Q: The target is a two-component system response regulator from Methanospirillum.

Target sequence: MSGILIVDDNPLQLNQLKSILNEAGYPVIGAASSGTEAVKLLRSIHPSLITLDIVMPDMNGLDLLRSIRAAYPSIPVMVCSSFGHEVVADLARRSGAFAFFPKPYPTLRLLQEVERMIGPPKNQVPDLS

Starting minibinder: MSDLEEIVMRMADEGESPESILSDFLRYMSDNDSLSDEERDELVYRLLDILNRIKRRERRRQQ

Predicted starting complex, target first:
């Protein structure tokens, strides 16, 4: 199943992002509240994009990012963080992230980044550009 | 550098959130140009690792 996996330990933020993506036509095929749960889901689902929070209770999100990129090099990872500092963004990119997106989610900019990484949503008019 | 974890854990014990702690230290590192890229990366990695342990501790207290 193609779609987006969200990894975020904050249930309010996880549900908020899920709503934004689903309403735009991007299916959210998995949601993990921890790095351990994300690894478990990746054994059974094949997302086209992973959104990943870097501060989680069970593991360092940068370690998870590196592990995902090593095991699933075809899946882009967007790091989402409450910290909009370039030092964090640069480190995430050097660790394998395709994009860094600060929280809170300005809906238009978030969806532009998702479209840039995986193309337009399949349940809408196809983008041939 | 060896005192970083002690300082961060004290801030958390005094009630400062993980997000606030990270923001304070990132602002400091952004203002300090004497650090090499490798030194900045190591500090950020260590901060995130400490904050992960703080979040784990908080989750255990809620069980």
């Amino acid at each position: 199943m193609s779609g987006i996996l969200i990894v975020d330990d904050n249930p309010l933020q996880l549900n908020q992002l899920k709503s934004i993506l689903n309403e735009a036509g991007y299916p959210v095929i998995g949601a993990a509240s921890s790095g351990t749960e994300a690894v478990k889901l990746l054994r059974s689902i094949h997302p086209s994009l992973i959104t990943l929070d870097i501060v989680m209770p069970d593991m360092n999100g940068l370690d998870l990012l590196r592990s995902i990129r090593a095991a699933y090099p075809s899946i882009p990872v967007m790091v989402c963080s409450s910290f909009g500092h370039e030092v964090v963004a640069d480190l995430a990119r050097r660790s394998g992230a395709f994009a860094f997106f600060p929280k809170p989610y300005p809906t238009l900019r978030l969806l532009q980044e998702v479209e840039r990484m995986i193309g337009p949503p399949k349940n809408q008019v196809p983008d041939l550009s | 550098m060896s005192d970083l974890e002690e300082i961060v854990m004290r801030m958390a014990d005094e009630g400062e959130s993980p997000e606030s702690i990270l923001s304070d230290f990132l602002r400091y590192m952004s203002d300090n140009d004497s650090l090499s890229d490798e030194e900045r990366d190591e500090l950020v990695y260590r901060l995130l690792d400490i904050l992960n342990r703080i979040k784990r501790r908080e989750r255990r207290r809620q069980q």

A: Every structure and outcome here comes from computation, not from measurement.

Q: What does phenylalanine in place of the binder's Asp41 do?

A: Predicted affinity stays about level. Neither version docks convincingly, so the contacts offer no explanation, and the starting design remains the incumbent.

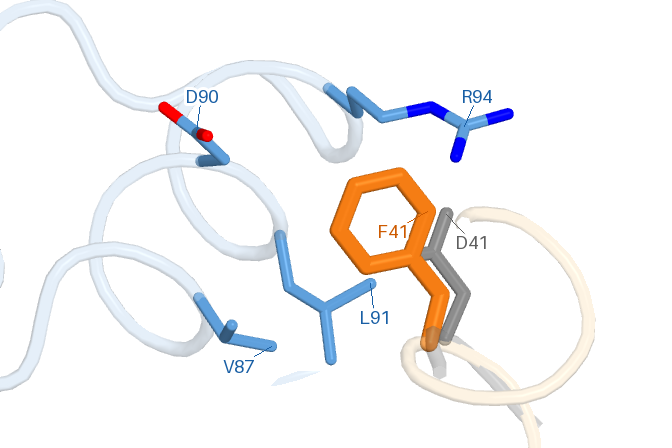
Phenylalanine (orange) replacing Asp41 (gray), with target Val87, Asp90, Leu91 and Arg94 (blue). Throughout, dashed lines are the polar contacts of just the one model drawn; the discussion ignores those that don't recur across predictions.

Q: And aspartate in place of Pro18, in helix 2?

A: Again predicted affinity hardly moves. The binder still has no reliable placement, and proline stays.

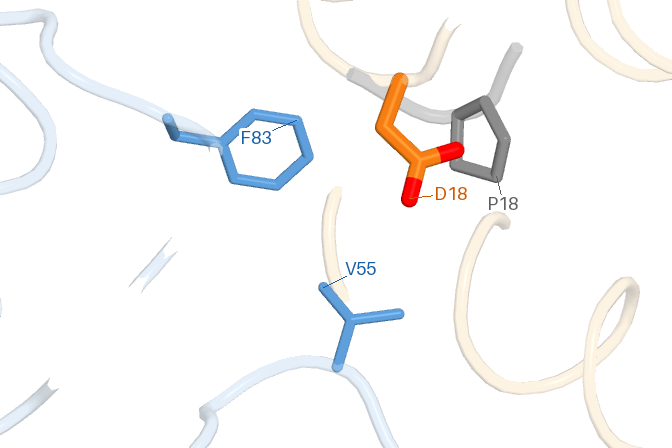
Aspartate replacing Pro18, with target Val55 and Phe83, the old binder overlaid on the new pose.

Q: What about histidine in place of neighboring Glu19?

A: Predicted affinity rises, making this the incumbent. A credible pose appears, with His19 against target Ser82 and Phe83. A largely neutral ring probably suits that aromatic surface better than a carboxylate.

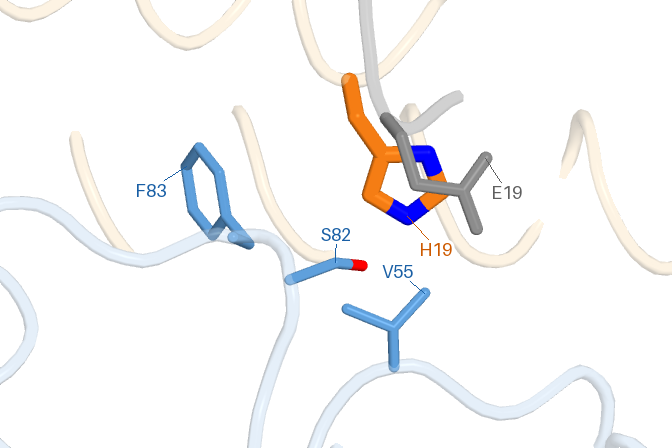
Histidine replacing Glu19, with target Val55, Ser82 and Phe83.

Q: How does glutamate in place of Pro18 fare?

A: Predicted affinity falls, and the pose becomes uncertain. Pro18 has no consistent target contact in the incumbent, so no lost interaction of its own explains this.

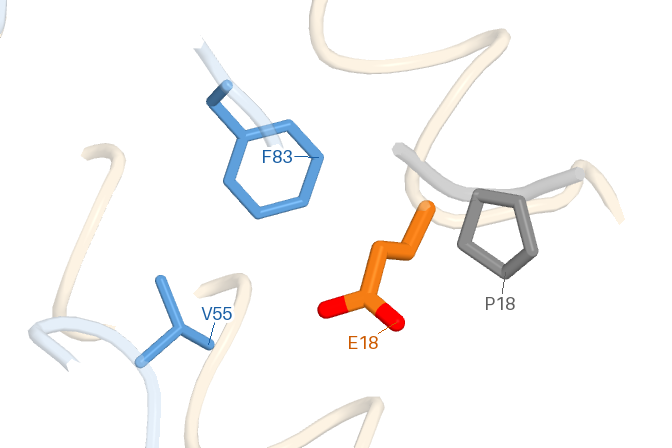
Glutamate replacing Pro18, with target Val55 and Phe83.

Q: What happens with aspartate in place of Asn52, in helix 3?

A: Predicted affinity falls sharply, leaving no dependable pose. Asn52 touches target Met56 and hydrogen-bonds to the backbone of Met56 and Met59. Aspartate lacks the amide's hydrogen donor and would probably bury a charge there.

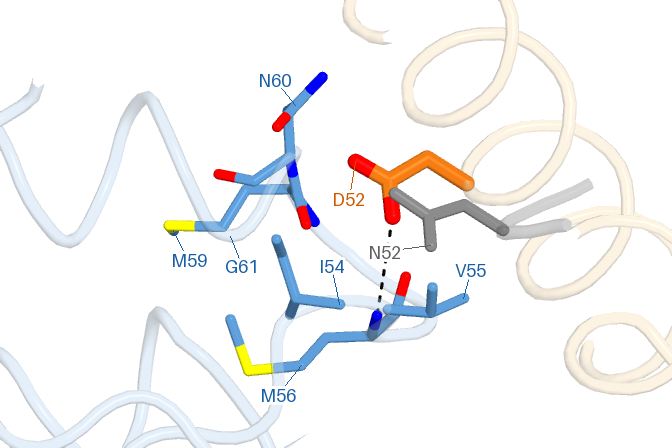
Aspartate replacing Asn52, with target Ile54, Val55, Met56, Met59 and Asn60.

Q: And methionine in place of Leu22?

A: This lowers predicted affinity. Methionine rests on target Phe83, which leucine only grazes, and binder Tyr45 gains a hydrogen bond to target Asp63. However, binder Val44, Tyr45 and Leu47 lose contact with target Val88, Leu91 and Phe83 respectively, which may outweigh those gains.

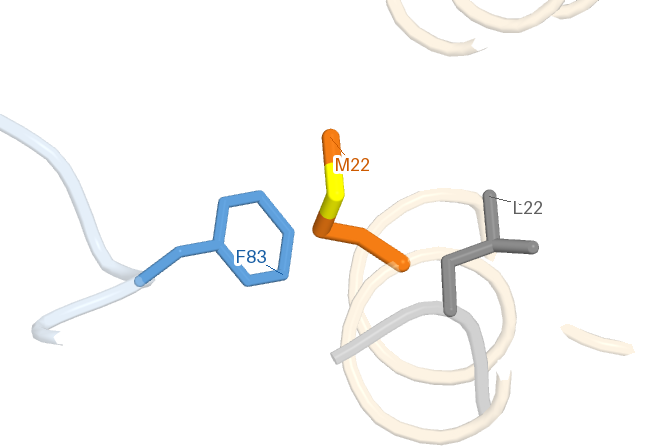
Methionine replacing Leu22, with target Phe83.

Q: What about arginine in place of Leu48?

A: The fall in predicted affinity is large, and the docking is no longer trustworthy. Leu48 nestles among target Ile54, Val55, Leu62 and Phe83, a greasy patch likely to exclude a long, charged side chain.

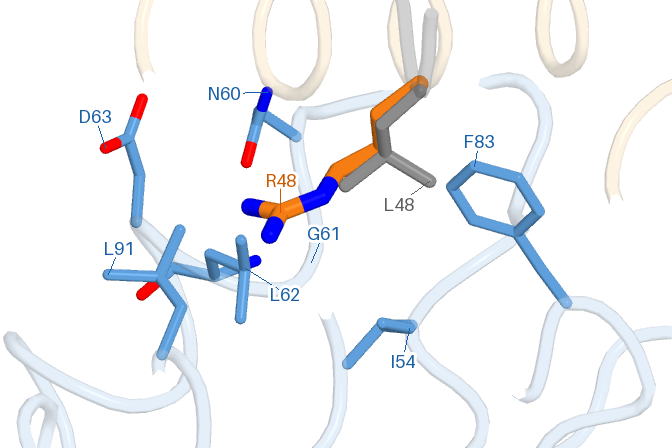
Arginine replacing Leu48, overlaid on the earlier pose, with target Ile54, Leu62 and Phe83.

Q: Suppose the binder has proline in place of Asp33, in a loop, and isoleucine in place of Leu43, in helix 3?

A: Predicted affinity falls, and the placement turns doubtful. Neither original residue consistently touches the target. The binder's own fold may suffer, but neither substitution can be singled out.

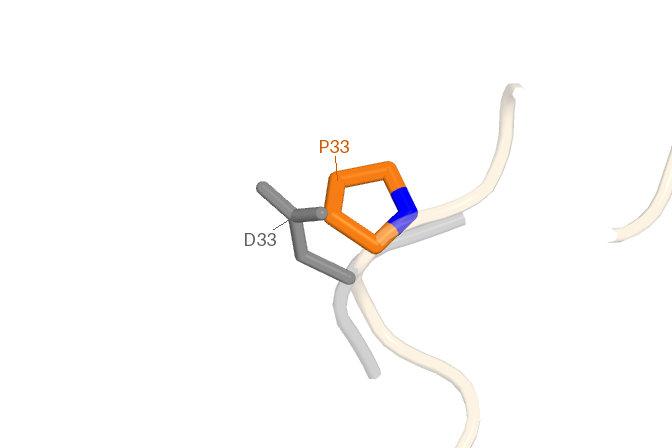
Proline replacing Asp33, overlaid on the earlier pose, with no target residue close enough to draw.

Q: What about phenylalanine in place of Leu22 with glutamate in place of Lys55?

A: Predicted affinity falls steeply, with no convincing pose. Leu22 only brushes target Phe83, whereas Lys55 lies along target Val55 and Pro57 and forms a salt bridge with Asp9. Glutamate would plausibly repel that aspartate, though the bulky phenylalanine could also contribute.

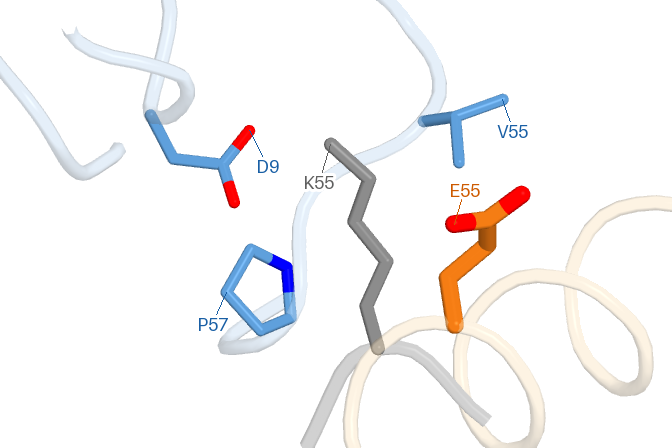
Glutamate replacing Lys55, with target Asp9, Val55 and Pro57.

Q: And valine in place of Asn52?

A: Predicted affinity rises, and this variant becomes the incumbent. Valine gives up the backbone hydrogen bonds and settles against target Val55, Met59 and Asn60, suggesting that a compact nonpolar fit is worth more here. Other contacts shift too: binder Leu22 gains target Phe83 and Val44 gains target Val87, while Tyr45 trades target Asn60 and Leu91 for a hydrogen bond to Asp63.

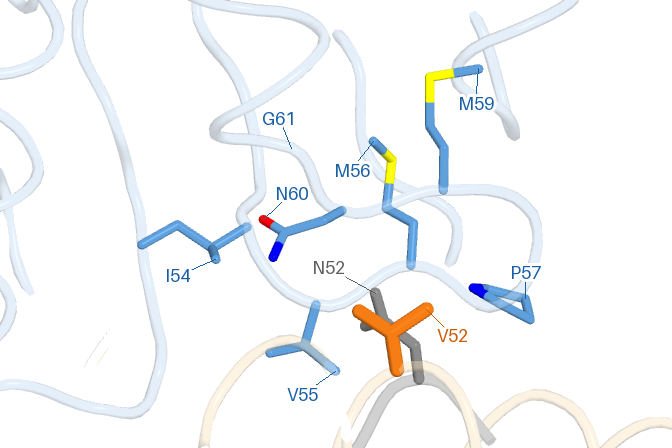
Valine replacing Asn52, with target Val55, Met56, Met59 and Asn60.

Q: What does isoleucine in place of Val44 do?

A: Predicted affinity is essentially unchanged, so valine stays. Isoleucine keeps target Val87 and Leu91 but loses Val88. This hydrophobic surface seems to tolerate the extra carbon without rewarding it.

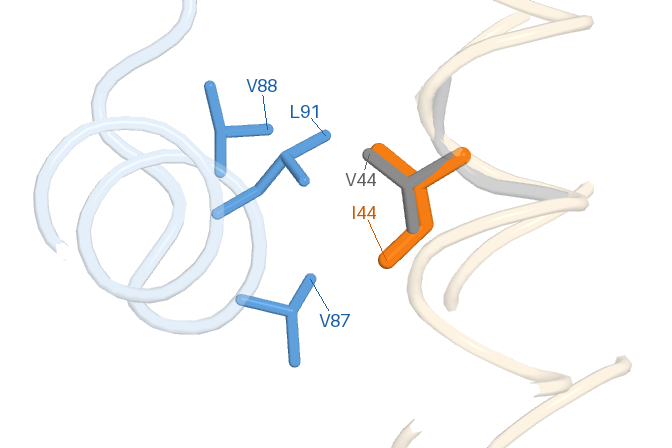
Isoleucine replacing Val44, with target Val87, Val88 and Leu91.

Q: And valine in place of Lys55?

A: Predicted affinity falls. The new side chain still touches target Val55, but the hydrogen bond to that residue's backbone is gone, as are the salt bridge to target Asp9 and the contact with Pro57. Lysine's reach and charge both appear useful.

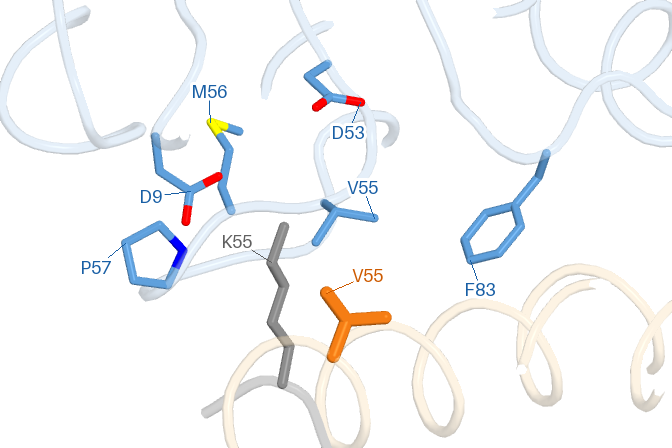
Valine replacing Lys55, with target Asp9, Val55 and Pro57.

Q: How about isoleucine in place of Val52 with tyrosine in place of Lys55?

A: Predicted affinity takes a large fall. Isoleucine contacts target Ile54 and Val55 but leaves Met59 and Asn60. Tyrosine meets target Val55 and Phe83 but cannot replace the salt bridge to Asp9. Added bulk, lost charge or both could be responsible.

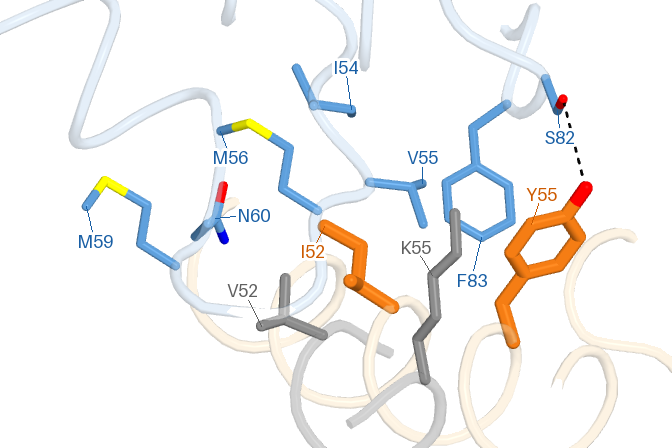
Isoleucine replacing Val52 and tyrosine replacing Lys55, with target Ile54, Val55, Met59, Asn60 and Phe83.

Q: What about alanine in place of Val52?

A: Predicted affinity falls. Alanine only skims target Met56, Pro57 and Met59, and is probably too small to fill the space valine occupies. Binder Val44 also loses target Val87.

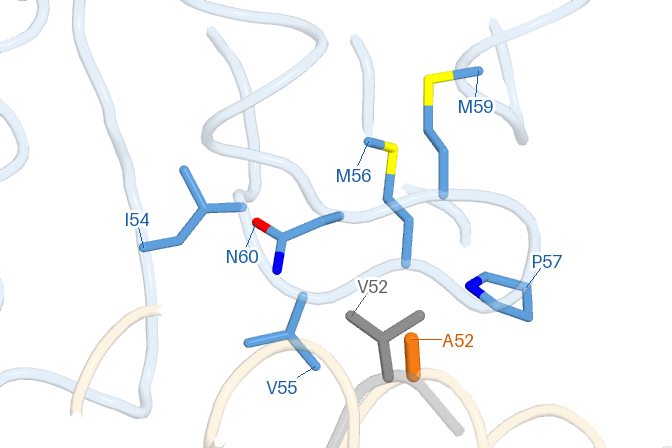
Alanine replacing Val52, with target Val55, Met56, Pro57 and Met59.

Q: And threonine in place of Val52 with lysine in place of Arg59?

A: Together they lower predicted affinity. Threonine, shaped like valine but more polar, touches target Pro57 and Met59 while losing Val55 and Asn60. Lysine keeps arginine's contact with target Pro57 but not its salt bridge to Asp9. Either loss might matter.

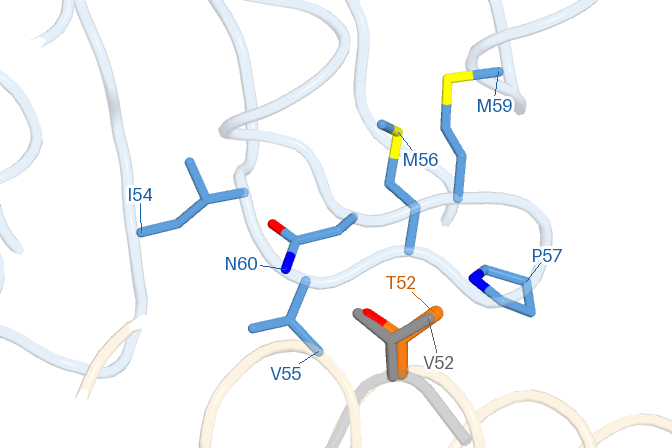
Threonine replacing Val52, with target Val55, Pro57, Met59 and Asn60.

Q: What happens with lysine in place of Asp41?

A: Predicted affinity falls. Asp41 touches target Leu91 and forms a salt bridge with Arg94. Lysine pairs with target Asp90 instead, but brings its positive charge close to Arg94. That repulsion may be the cost, even though binder Glu38 now pairs with the arginine.

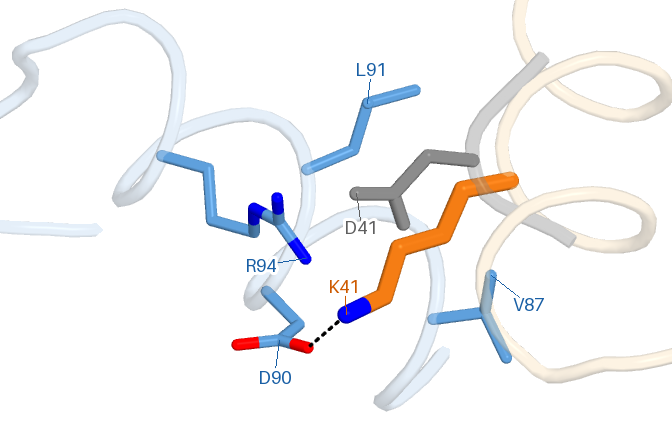
Lysine replacing Asp41, with target Asp90, Leu91 and Arg94.

Q: And valine in place of Leu26, in helix 2?

A: Predicted affinity rises, giving a new incumbent. Leucine touches target His85 and Val87, valine only His85, and binder Arg40 now sits near the like-charged target Arg94. These contacts do not explain the gain.

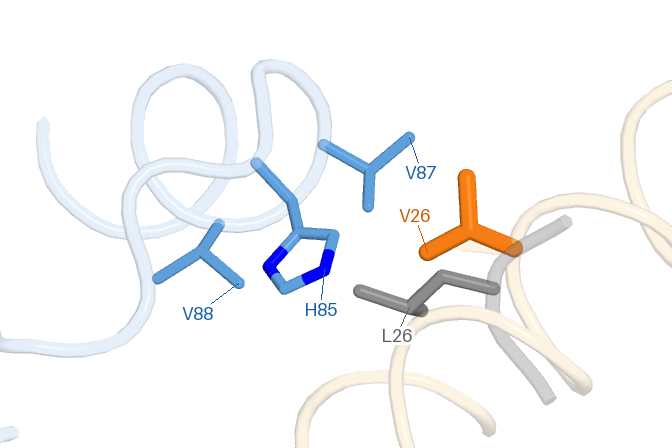
Valine replacing Leu26, with target His85, Val87 and Val88.

Q: What about valine in place of Arg40 with histidine in place of Tyr45?

A: Predicted affinity rises, and both substitutions enter the incumbent. Valine keeps the contact with target Val87 without putting a positive charge near Arg94. Histidine preserves tyrosine's hydrogen bond to target Asp63 with less packing, and binder Asp49 gains a hydrogen bond to target Asn60. Relief of repulsion is plausible, but neither substitution can be credited alone.

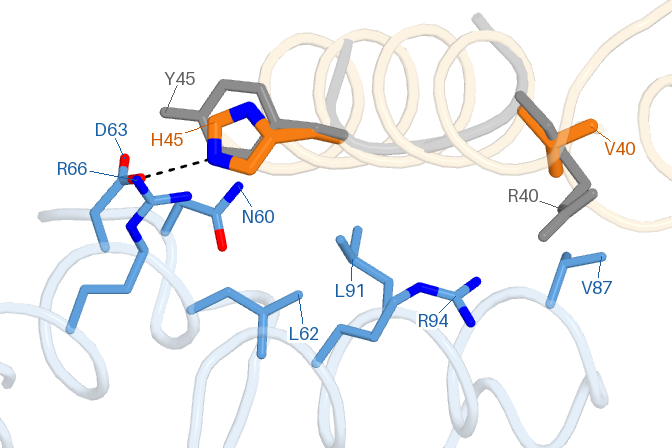
Histidine replacing Tyr45 and valine replacing Arg40, with target Asn60, Asp63, Val87 and Arg94.

Q: And methionine in place of Leu22 with aspartate in place of Ser23?

A: Predicted affinity holds about steady, so the incumbent stands. Methionine keeps leucine's contacts with target Phe83 and His85 and adds Val88, while aspartate hydrogen-bonds to target His85 as serine does. The extra contact brings no evident net benefit.

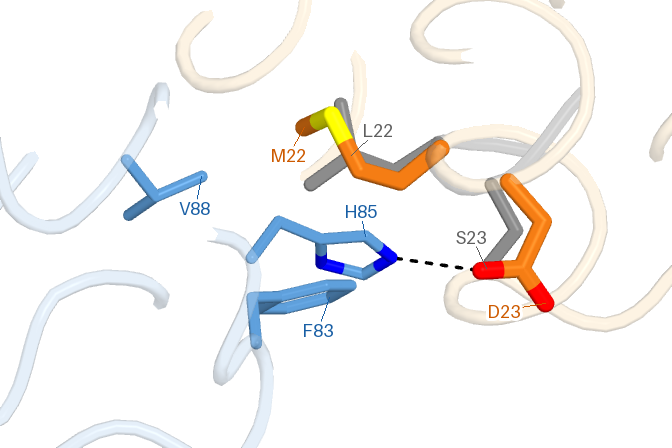
Methionine replacing Leu22 and aspartate replacing Ser23, with target Phe83, His85 and Val88.

Q: Which design comes out best?

A: The one carrying His19, Val26, Val40, His45 and Val52. Its predicted affinity is far above the start's, and its interface is modelled with confidence.

Final sequence: MSDLEEIVMRMADEGESPHSILSDFVRYMSDNDSLSDEEVDELVHRLLDILVRIKRRERRRQQ

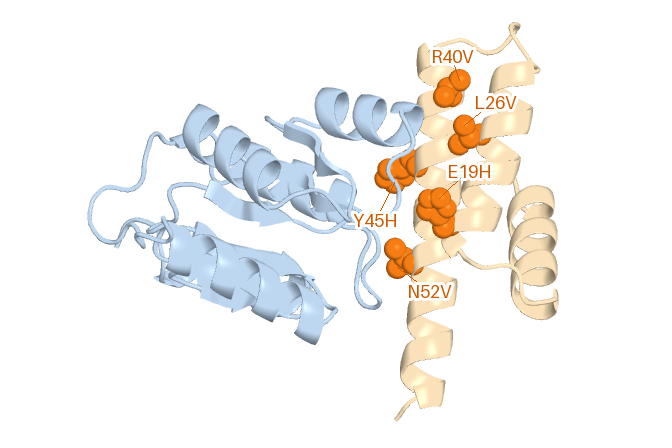
The final complex, target pale blue and binder pale orange, with side chains that differ from the start as orange spheres.

Q: What does this target want from a binder?

A: The predictions favor a nonpolar face on helix 3, edged with matching charges. Binder Val40 and Val44 cover the target helix around Val87, while Leu48, Leu51 and Val52 meet target Ile54, Val55, Met59 and Phe83. Position 52 does best with a compact hydrophobic side chain, valine beating both asparagine and alanine.

At the edges, the predictions favor long, positive Lys55 and Arg59 facing target Asp9, acidic Asp41 facing target Arg94, and a hydrogen-bonding residue at 45 facing target Asp63. On helix 2, His19 and Leu22 lie against target Phe83 and His85, with Ser23 and the small Val26 also meeting His85.

They disfavor arginine at 48, aspartate at 52, glutamate at 18 or 19, positive charge near target Arg94, and giving up Lys55.